# Reading an antibody interface on a bacterial methyltransferase

## The target and the starting pose

The target was a bacterial class I SAM-dependent methyltransferase, a member of the enzyme family that transfers methyl groups from S-adenosylmethionine. The sequence used may be a single domain of it.

Target sequence: MMRRCPLCNTPKPALYHQDRRRDYYQCATCALVFVPAEQHLDARQEKAEYDQHQNSPHDTGYRRFLGRLFAPLVAKLPQDSHGLDFGCGPGPTLSVMFEEAGFAMAVYDIFYAPDVEVLNRQYDFITATEVLEHLARPGEELSQLVEKLVPGGYLGVMTKRVSTPEAFARWHYINDPTHVCFFSEATFCWIAERWDMAVEFPAADVVLLRR

The binder was an antibody Fv, with a heavy chain (HC) and a light chain (LC). Residues are numbered sequentially along each chain as shown.

Starting binder sequence: VH: EVQLVQSGPELKKPGASVKVSCKASGYTFTDHAMNWVRQAPGQGLEWMGWIDVRYRITTYADDFKGRFVFSLDTSVSTAYLQISSLKAEDTAVYYCERGVFTGNWGQGTLVTVSS VL: DIQVTQSPSSLSASVGDRVTITCITSTDDPVVFNWYQQKPGKVPKLLISGTSKLQPGVPSRFSGSGSGTDFTLTISSLQPEDVATYYCLQFLAGSFTFGQGTKVEIK

The structures and the effects on binding described here all came from computation, and nothing has been tested at the bench.

In the starting model, the HC covered the target's Glu99 to Met105 stretch and the nearby Val96. Arg54 in CDR-H2 formed a salt bridge with Glu99, while Asp52 sat close to that same acid with like charge. His32 in CDR-H1 hydrogen bonded to the backbone of Gly102. In CDR-H3, Phe101 lay against Val74, Ala101 and Phe103, and Arg98 paired with Asp80. The LC sat over the helix containing Arg64, Arg68, Phe70, Ala71 and Val74, using Asp29, Pro30 and Val32 from CDR-L1 and Phe91 from CDR-L3. Lys53 in CDR-L2 reached the backbone of Leu77.

## The Arg64 contact and the loops facing Glu99

The first variant carried D29E in the LC, at the CDR-L1 position facing Arg64. It was predicted to be tolerated, with no real change from the baseline. Asp29 had touched Arg64 and formed a salt bridge with it; Glu29 kept the contact, though the salt bridge was no longer seen. The two side chains share a negative charge, which probably explains why the swap cost so little.

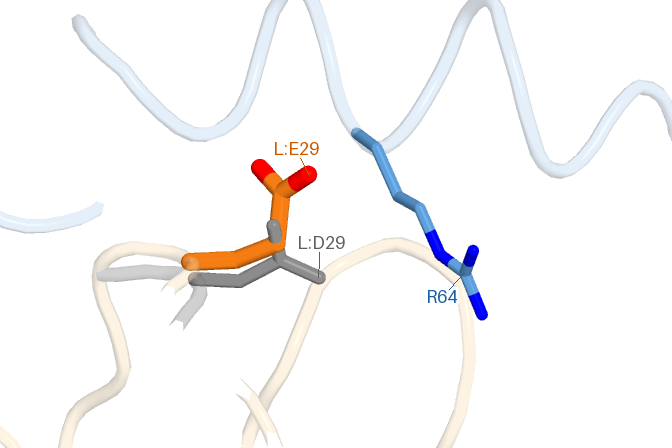
Close-up of LC D29E, with the old side chain in gray, the new one in orange and the target's Arg64 in blue. In every panel, a dashed line is a polar contact in that particular model; the text follows the consensus of the predictions, so the two can differ.

The next variant was V100I in the HC, near the tip of CDR-H3. This replacement was predicted to be damaging. Val100 had made only light contact with Glu100 and Ala101, and with isoleucine the model no longer gave a dependable placement. The added bulk may have been hard to fit.

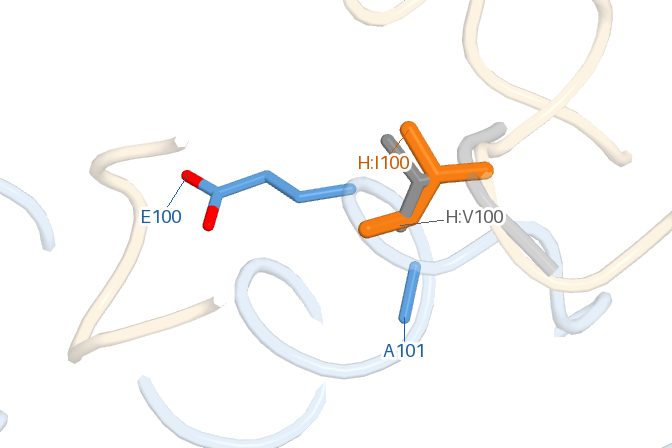
Close-up of HC V100I beside the target's Glu100 and Ala101.

In CDR-H2 of the HC, R54S came next, and it too was predicted to be damaging. Arg54 had bridged to Glu99 and hydrogen bonded to the backbone of Met105. Serine is short and uncharged, so it could not replace the salt bridge, and its pose was unreliable. Losing the positive charge opposite Glu99 is the likely reason.

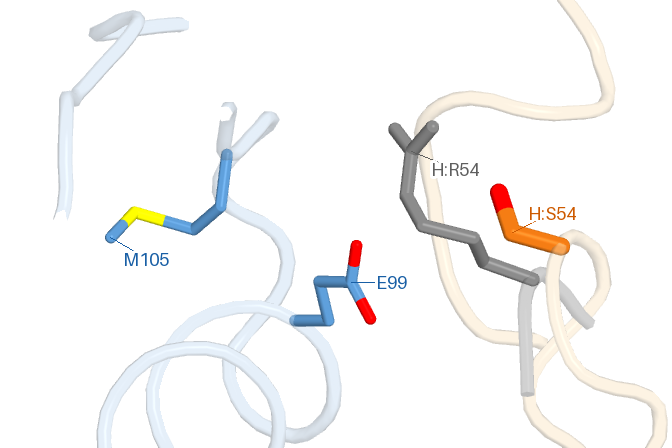
Close-up of HC R54S beside the target's Glu99 and Met105.

One position along, Y55F in the HC was predicted to be tolerated, leaving the baseline as it was. Tyr55 had lightly touched Val96, Glu99 and Val107; Phe55 rested against Val96. Elsewhere, the backbone of LC Ala93 gained a hydrogen bond to Arg63. The ring seems to matter more here than the hydroxyl.

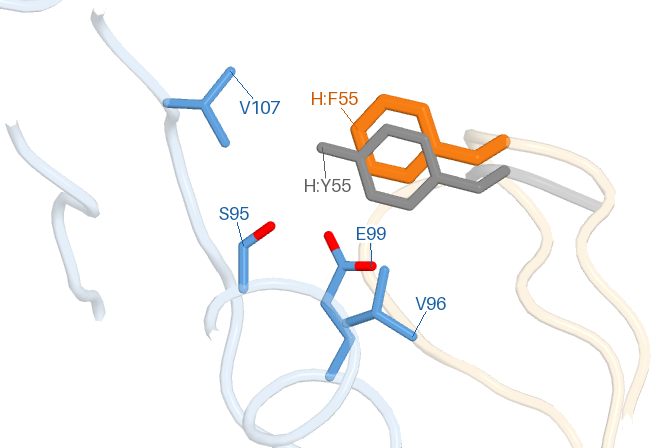
Close-up of HC Y55F beside the target's Ser95, Val96, Glu99 and Val107.

## CDR-L2, the CDR-H3 tip and CDR-H1

On the LC, G50D placed an acid in CDR-L2, and the variant was predicted to be damaging. Gly50 had only grazed Ala75, and no trustworthy pose emerged for Asp50. A larger, charged side chain is probably a poor neighbor for that small nonpolar residue.

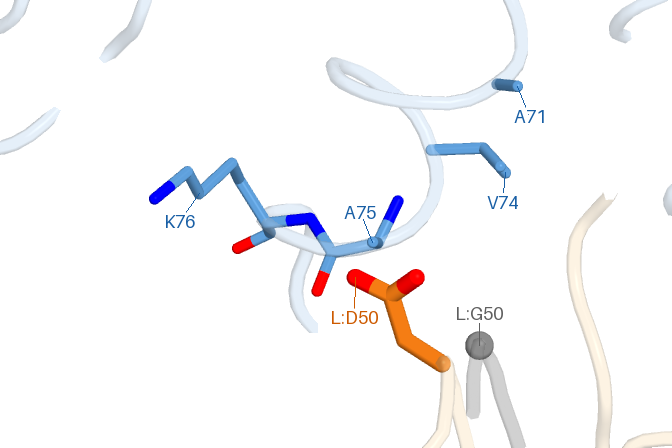
Close-up of LC G50D, laid onto the earlier design's pose, with the target's Ala71, Val74, Ala75 and Lys76.

The HC variant V100W returned to the CDR-H3 tip with a much larger aromatic side chain. It was predicted to be damaging. Valine's light contact with Glu100 and Ala101 gave way to a placement the model could not settle. As with isoleucine, excess size is the simplest inference.

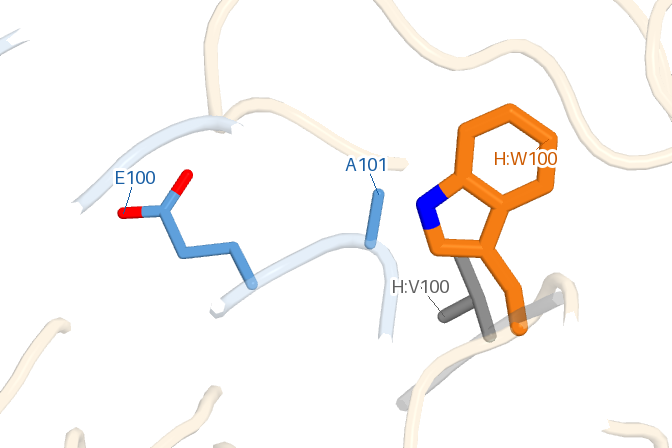
Close-up of HC V100W beside the target's Glu100 and Ala101.

Two replacements then arrived together: H32V in the HC and V31R in the LC. The pair was predicted to be damaging, and neither new residue had a reliable pose. His32 had hydrogen bonded to the backbone of Gly102, which a valine side chain cannot do. LC Val31 had lightly touched Ala71. Because the two changes were not separated, the loss cannot be assigned to either.

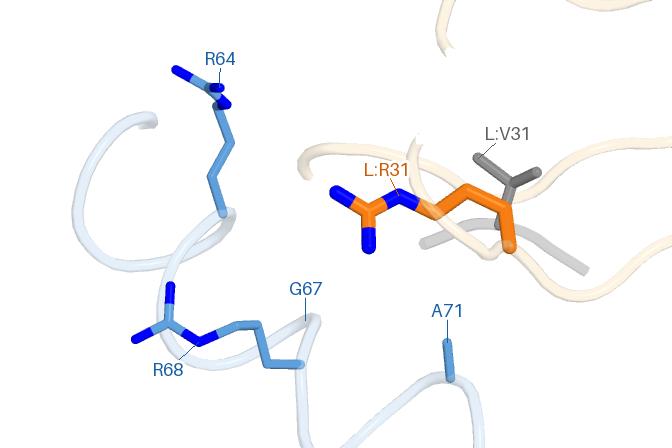
Close-up of LC V31R, laid onto the earlier design's pose, with the target's Arg64, Gly67, Arg68 and Ala71.

The following variant, M34I, changed an HC residue at the end of CDR-H1. It was predicted to be advantageous and became the new baseline. Neither Met34 nor Ile34 had a steady contact with the target, so the interface does not explain the gain. An indirect effect through packing within the antibody is possible, but the contacts cannot confirm it.

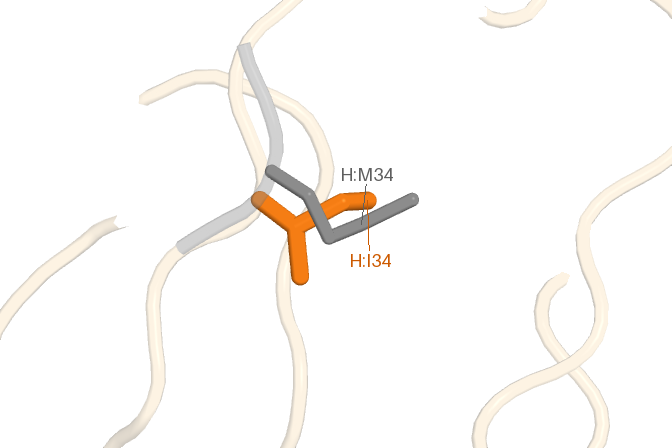
Close-up of HC M34I, where no target residue is close enough to be drawn.

With Ile34 in place, H32N was tried in the HC. It was predicted to be strongly advantageous, and Asn32 was carried forward. Both side chains hydrogen bonded to the backbone of Gly102 and packed against that residue, while LC Pro30 lost its contact with Gly67. The listed contacts therefore do not account for so large a gain. Perhaps a smaller polar side chain simply suits this spot better.

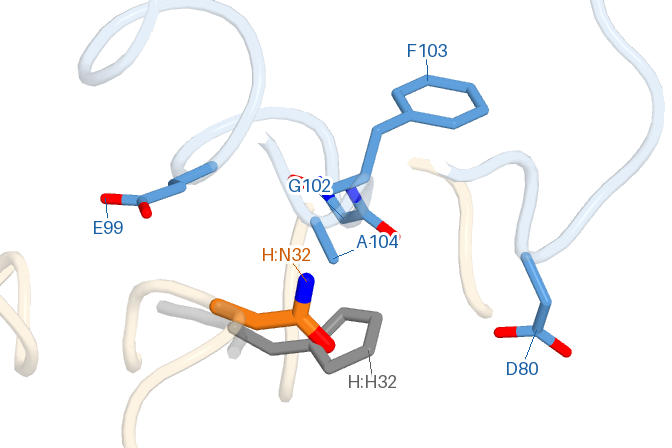
Close-up of HC H32N beside the target's Asp80, Glu99, Gly102, Phe103 and Ala104.

## CDR-H2 and CDR-H3 in combination

Next, the HC took Y55S and V100N at once. This double variant was predicted to be severely damaging. In the baseline, Tyr55 packed against Pro92 and Val96, while the backbone of Val100 hydrogen bonded with the backbones of Glu100 and Ala101. Neither replacement had a dependable pose. Serine lacks the ring that covered Pro92 and Val96, but asparagine changed at the same time, so the blame stays shared.

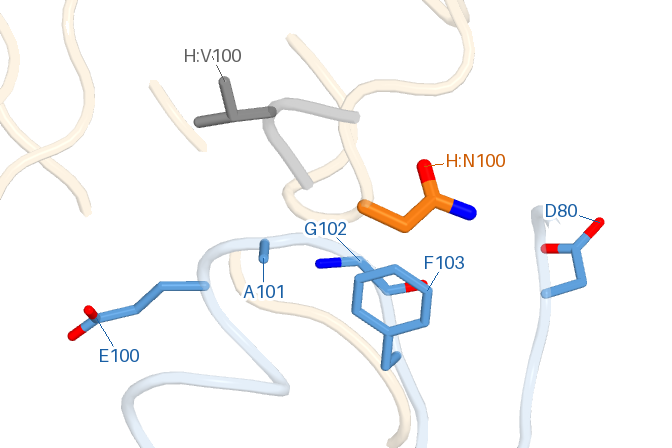
Close-up of HC V100N, laid onto the earlier design's pose, with the target's Asp80, Glu100, Ala101, Gly102 and Phe103.

Another pair followed: F101M in the HC and D29E in the LC. Together they were predicted to be advantageous, and both entered the baseline. Met101 kept Phe101's packing on Val74 and Ala101 and its backbone pairing with Ala101, and it also contacted Phe103. Glu29 held the salt bridge to Arg64 and packed against it. D29E alone had been neutral on an earlier baseline, which hints that F101M mattered more, but F101M was never tested by itself.

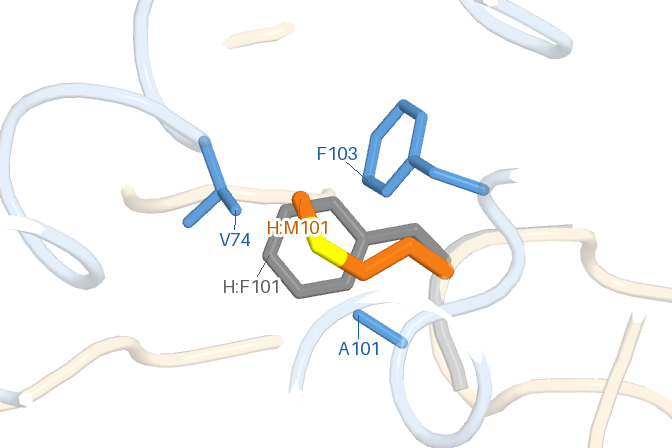
Close-up of HC F101M beside the target's Val74, Ala101 and Phe103.

The HC then received D31T and M101L together, a combination predicted to be severely damaging. Thr31 still packed against Ala104, as Asp31 had. Leu101 kept its backbone pairing with Ala101 and its packing on Ala101 and Phe103 but lost Val74, while Arg54 gained a hydrogen bond to the backbone of Met105. The lost Val74 contact may have contributed, though it looks small beside the size of the drop, and the two changes were not separated.

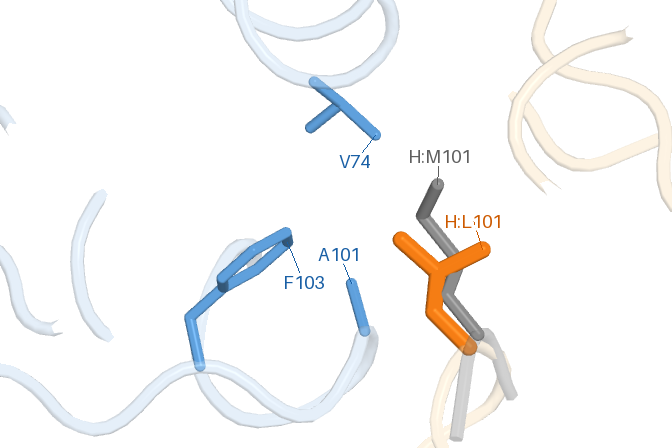
Close-up of HC M101L beside the target's Val74, Ala101 and Phe103.

## Glu99 and Gly102 revisited

R54A in the HC removed the arginine side chain beyond its first carbon. The variant was predicted to be damaging. Arg54 had packed against Glu99 and formed a salt bridge with it; Ala54 made only slight contact. As with serine, the missing positive charge is the likely cause.

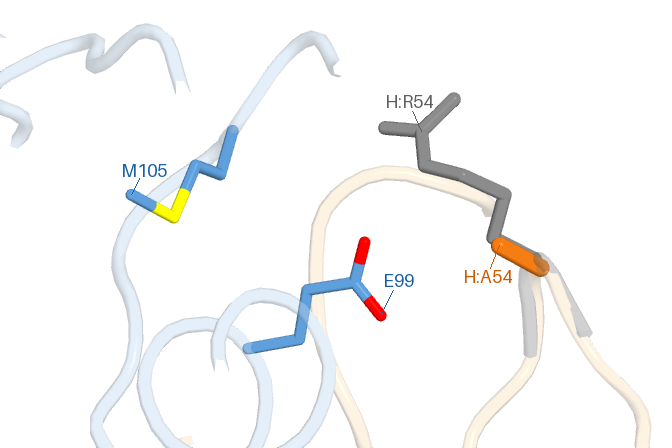
Close-up of HC R54A beside the target's Glu99 and Met105.

N32H restored the original histidine in the HC, now alongside the other accepted changes. It was predicted to be damaging. His32 kept the hydrogen bond to the Gly102 backbone and the packing there, and even added contact with Phe103. Extra contact did not bring a predicted benefit, which fits the idea that the smaller side chain is preferred.

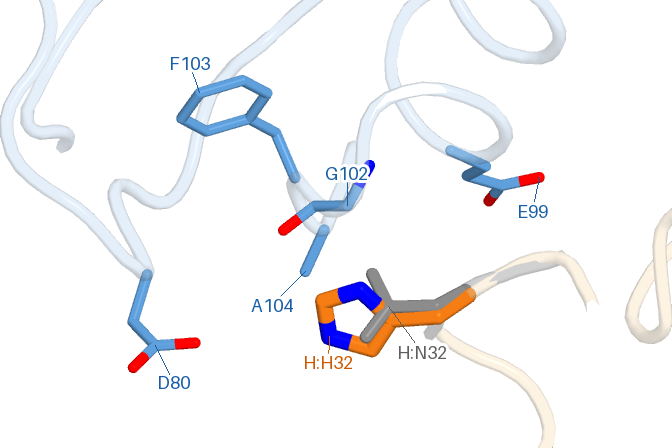
Close-up of HC N32H beside the target's Asp80, Glu99, Gly102, Phe103 and Ala104.

## The CDR-H3 tip and the Ala71 edge

V100H put an aromatic, polar side chain at the HC tip position, and it was predicted to be damaging. His100 kept the backbone pairing with Glu100, added a side-chain hydrogen bond to that residue's backbone, and packed against Ala101. LC Ala93 also gained a backbone hydrogen bond to Arg63. However, Asp52 lost its contact with Val96, Tyr55 with Pro92 and Met101 with Phe103. The larger side chain may have disturbed its neighbors more than its new contacts repaid.

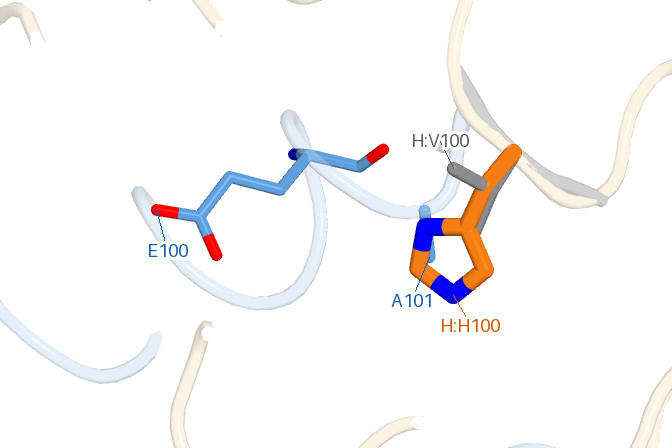
Close-up of HC V100H beside the target's Glu100 and Ala101.

V31I in the LC lengthened an aliphatic side chain in CDR-L1. The variant was predicted to be tolerated, and the baseline did not move. Both Val31 and Ile31 only brushed Ala71, so a modest increase in nonpolar size probably had little to act on.

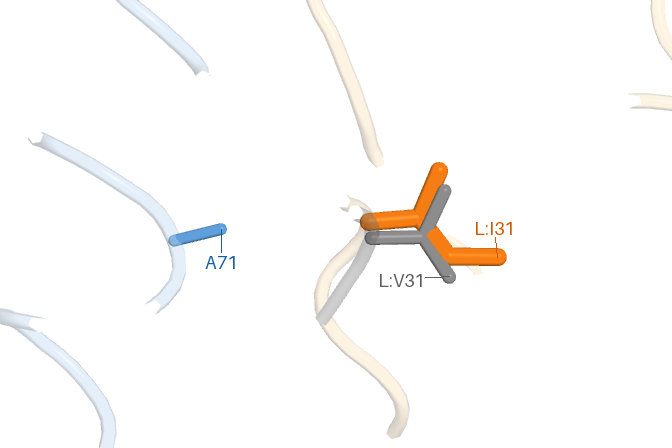
Close-up of LC V31I beside the target's Ala71.

The best design overall was therefore the baseline carrying M34I, H32N and F101M in the HC and D29E in the LC. Its predicted binding was far better than that of the starting antibody.

Final binder sequence: VH: EVQLVQSGPELKKPGASVKVSCKASGYTFTDNAINWVRQAPGQGLEWMGWIDVRYRITTYADDFKGRFVFSLDTSVSTAYLQISSLKAEDTAVYYCERGVMTGNWGQGTLVTVSS VL: DIQVTQSPSSLSASVGDRVTITCITSTDEPVVFNWYQQKPGKVPKLLISGTSKLQPGVPSRFSGSGSGTDFTLTISSLQPEDVATYYCLQFLAGSFTFGQGTKVEIK

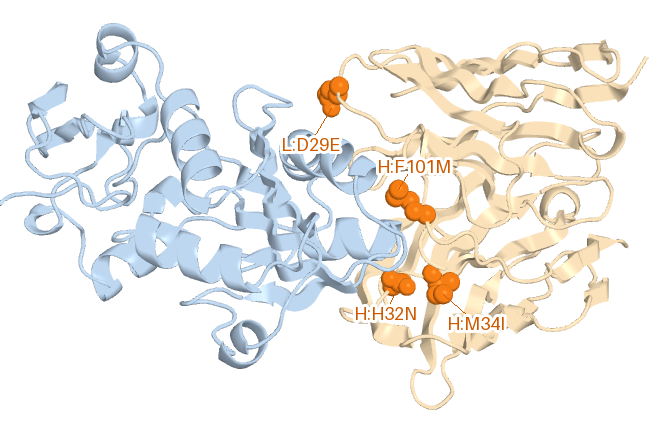
The whole final complex, with the target in pale blue, the binder in pale orange and the side chains that differ from the start shown as orange spheres.

## What this target wants from a binder

The clearest demand is for positive charge opposite Glu99. The predictions favor arginine at HC position 54, since both serine and alanine were damaging there. At HC position 32, they favor a compact polar side chain that can hydrogen bond to the Gly102 backbone. Asparagine outperformed histidine in both directions, while valine was tried only as part of a pair.

The tip of CDR-H3 calls for restraint. Valine was favored at HC position 100 over isoleucine, tryptophan and histidine, so added bulk is best avoided; asparagine was tested only alongside Y55S. At HC position 101, a flexible nonpolar side chain such as methionine appears to suit the surface formed by Val74, Ala101 and Phe103, although its gain and leucine's loss both came in pairs. HC position 55 accepts tyrosine or phenylalanine, and losing the ring is a risk, not a proven fault.

On the LC, an acid at position 29 suits Arg64, with aspartate and glutamate similar when compared directly. Position 50 favors glycine over aspartate beside Ala75. Position 31 accepts valine or isoleucine near Ala71, while arginine there remains unresolved.

HC Arg98 facing Asp80, and LC Val32 and Phe91 on the helix, also appear to support the interface, but they were never varied. Finally, M34I is a reminder that a residue without target contacts can still shift the prediction, and N32H and V100H show that more contacts need not mean stronger predicted binding.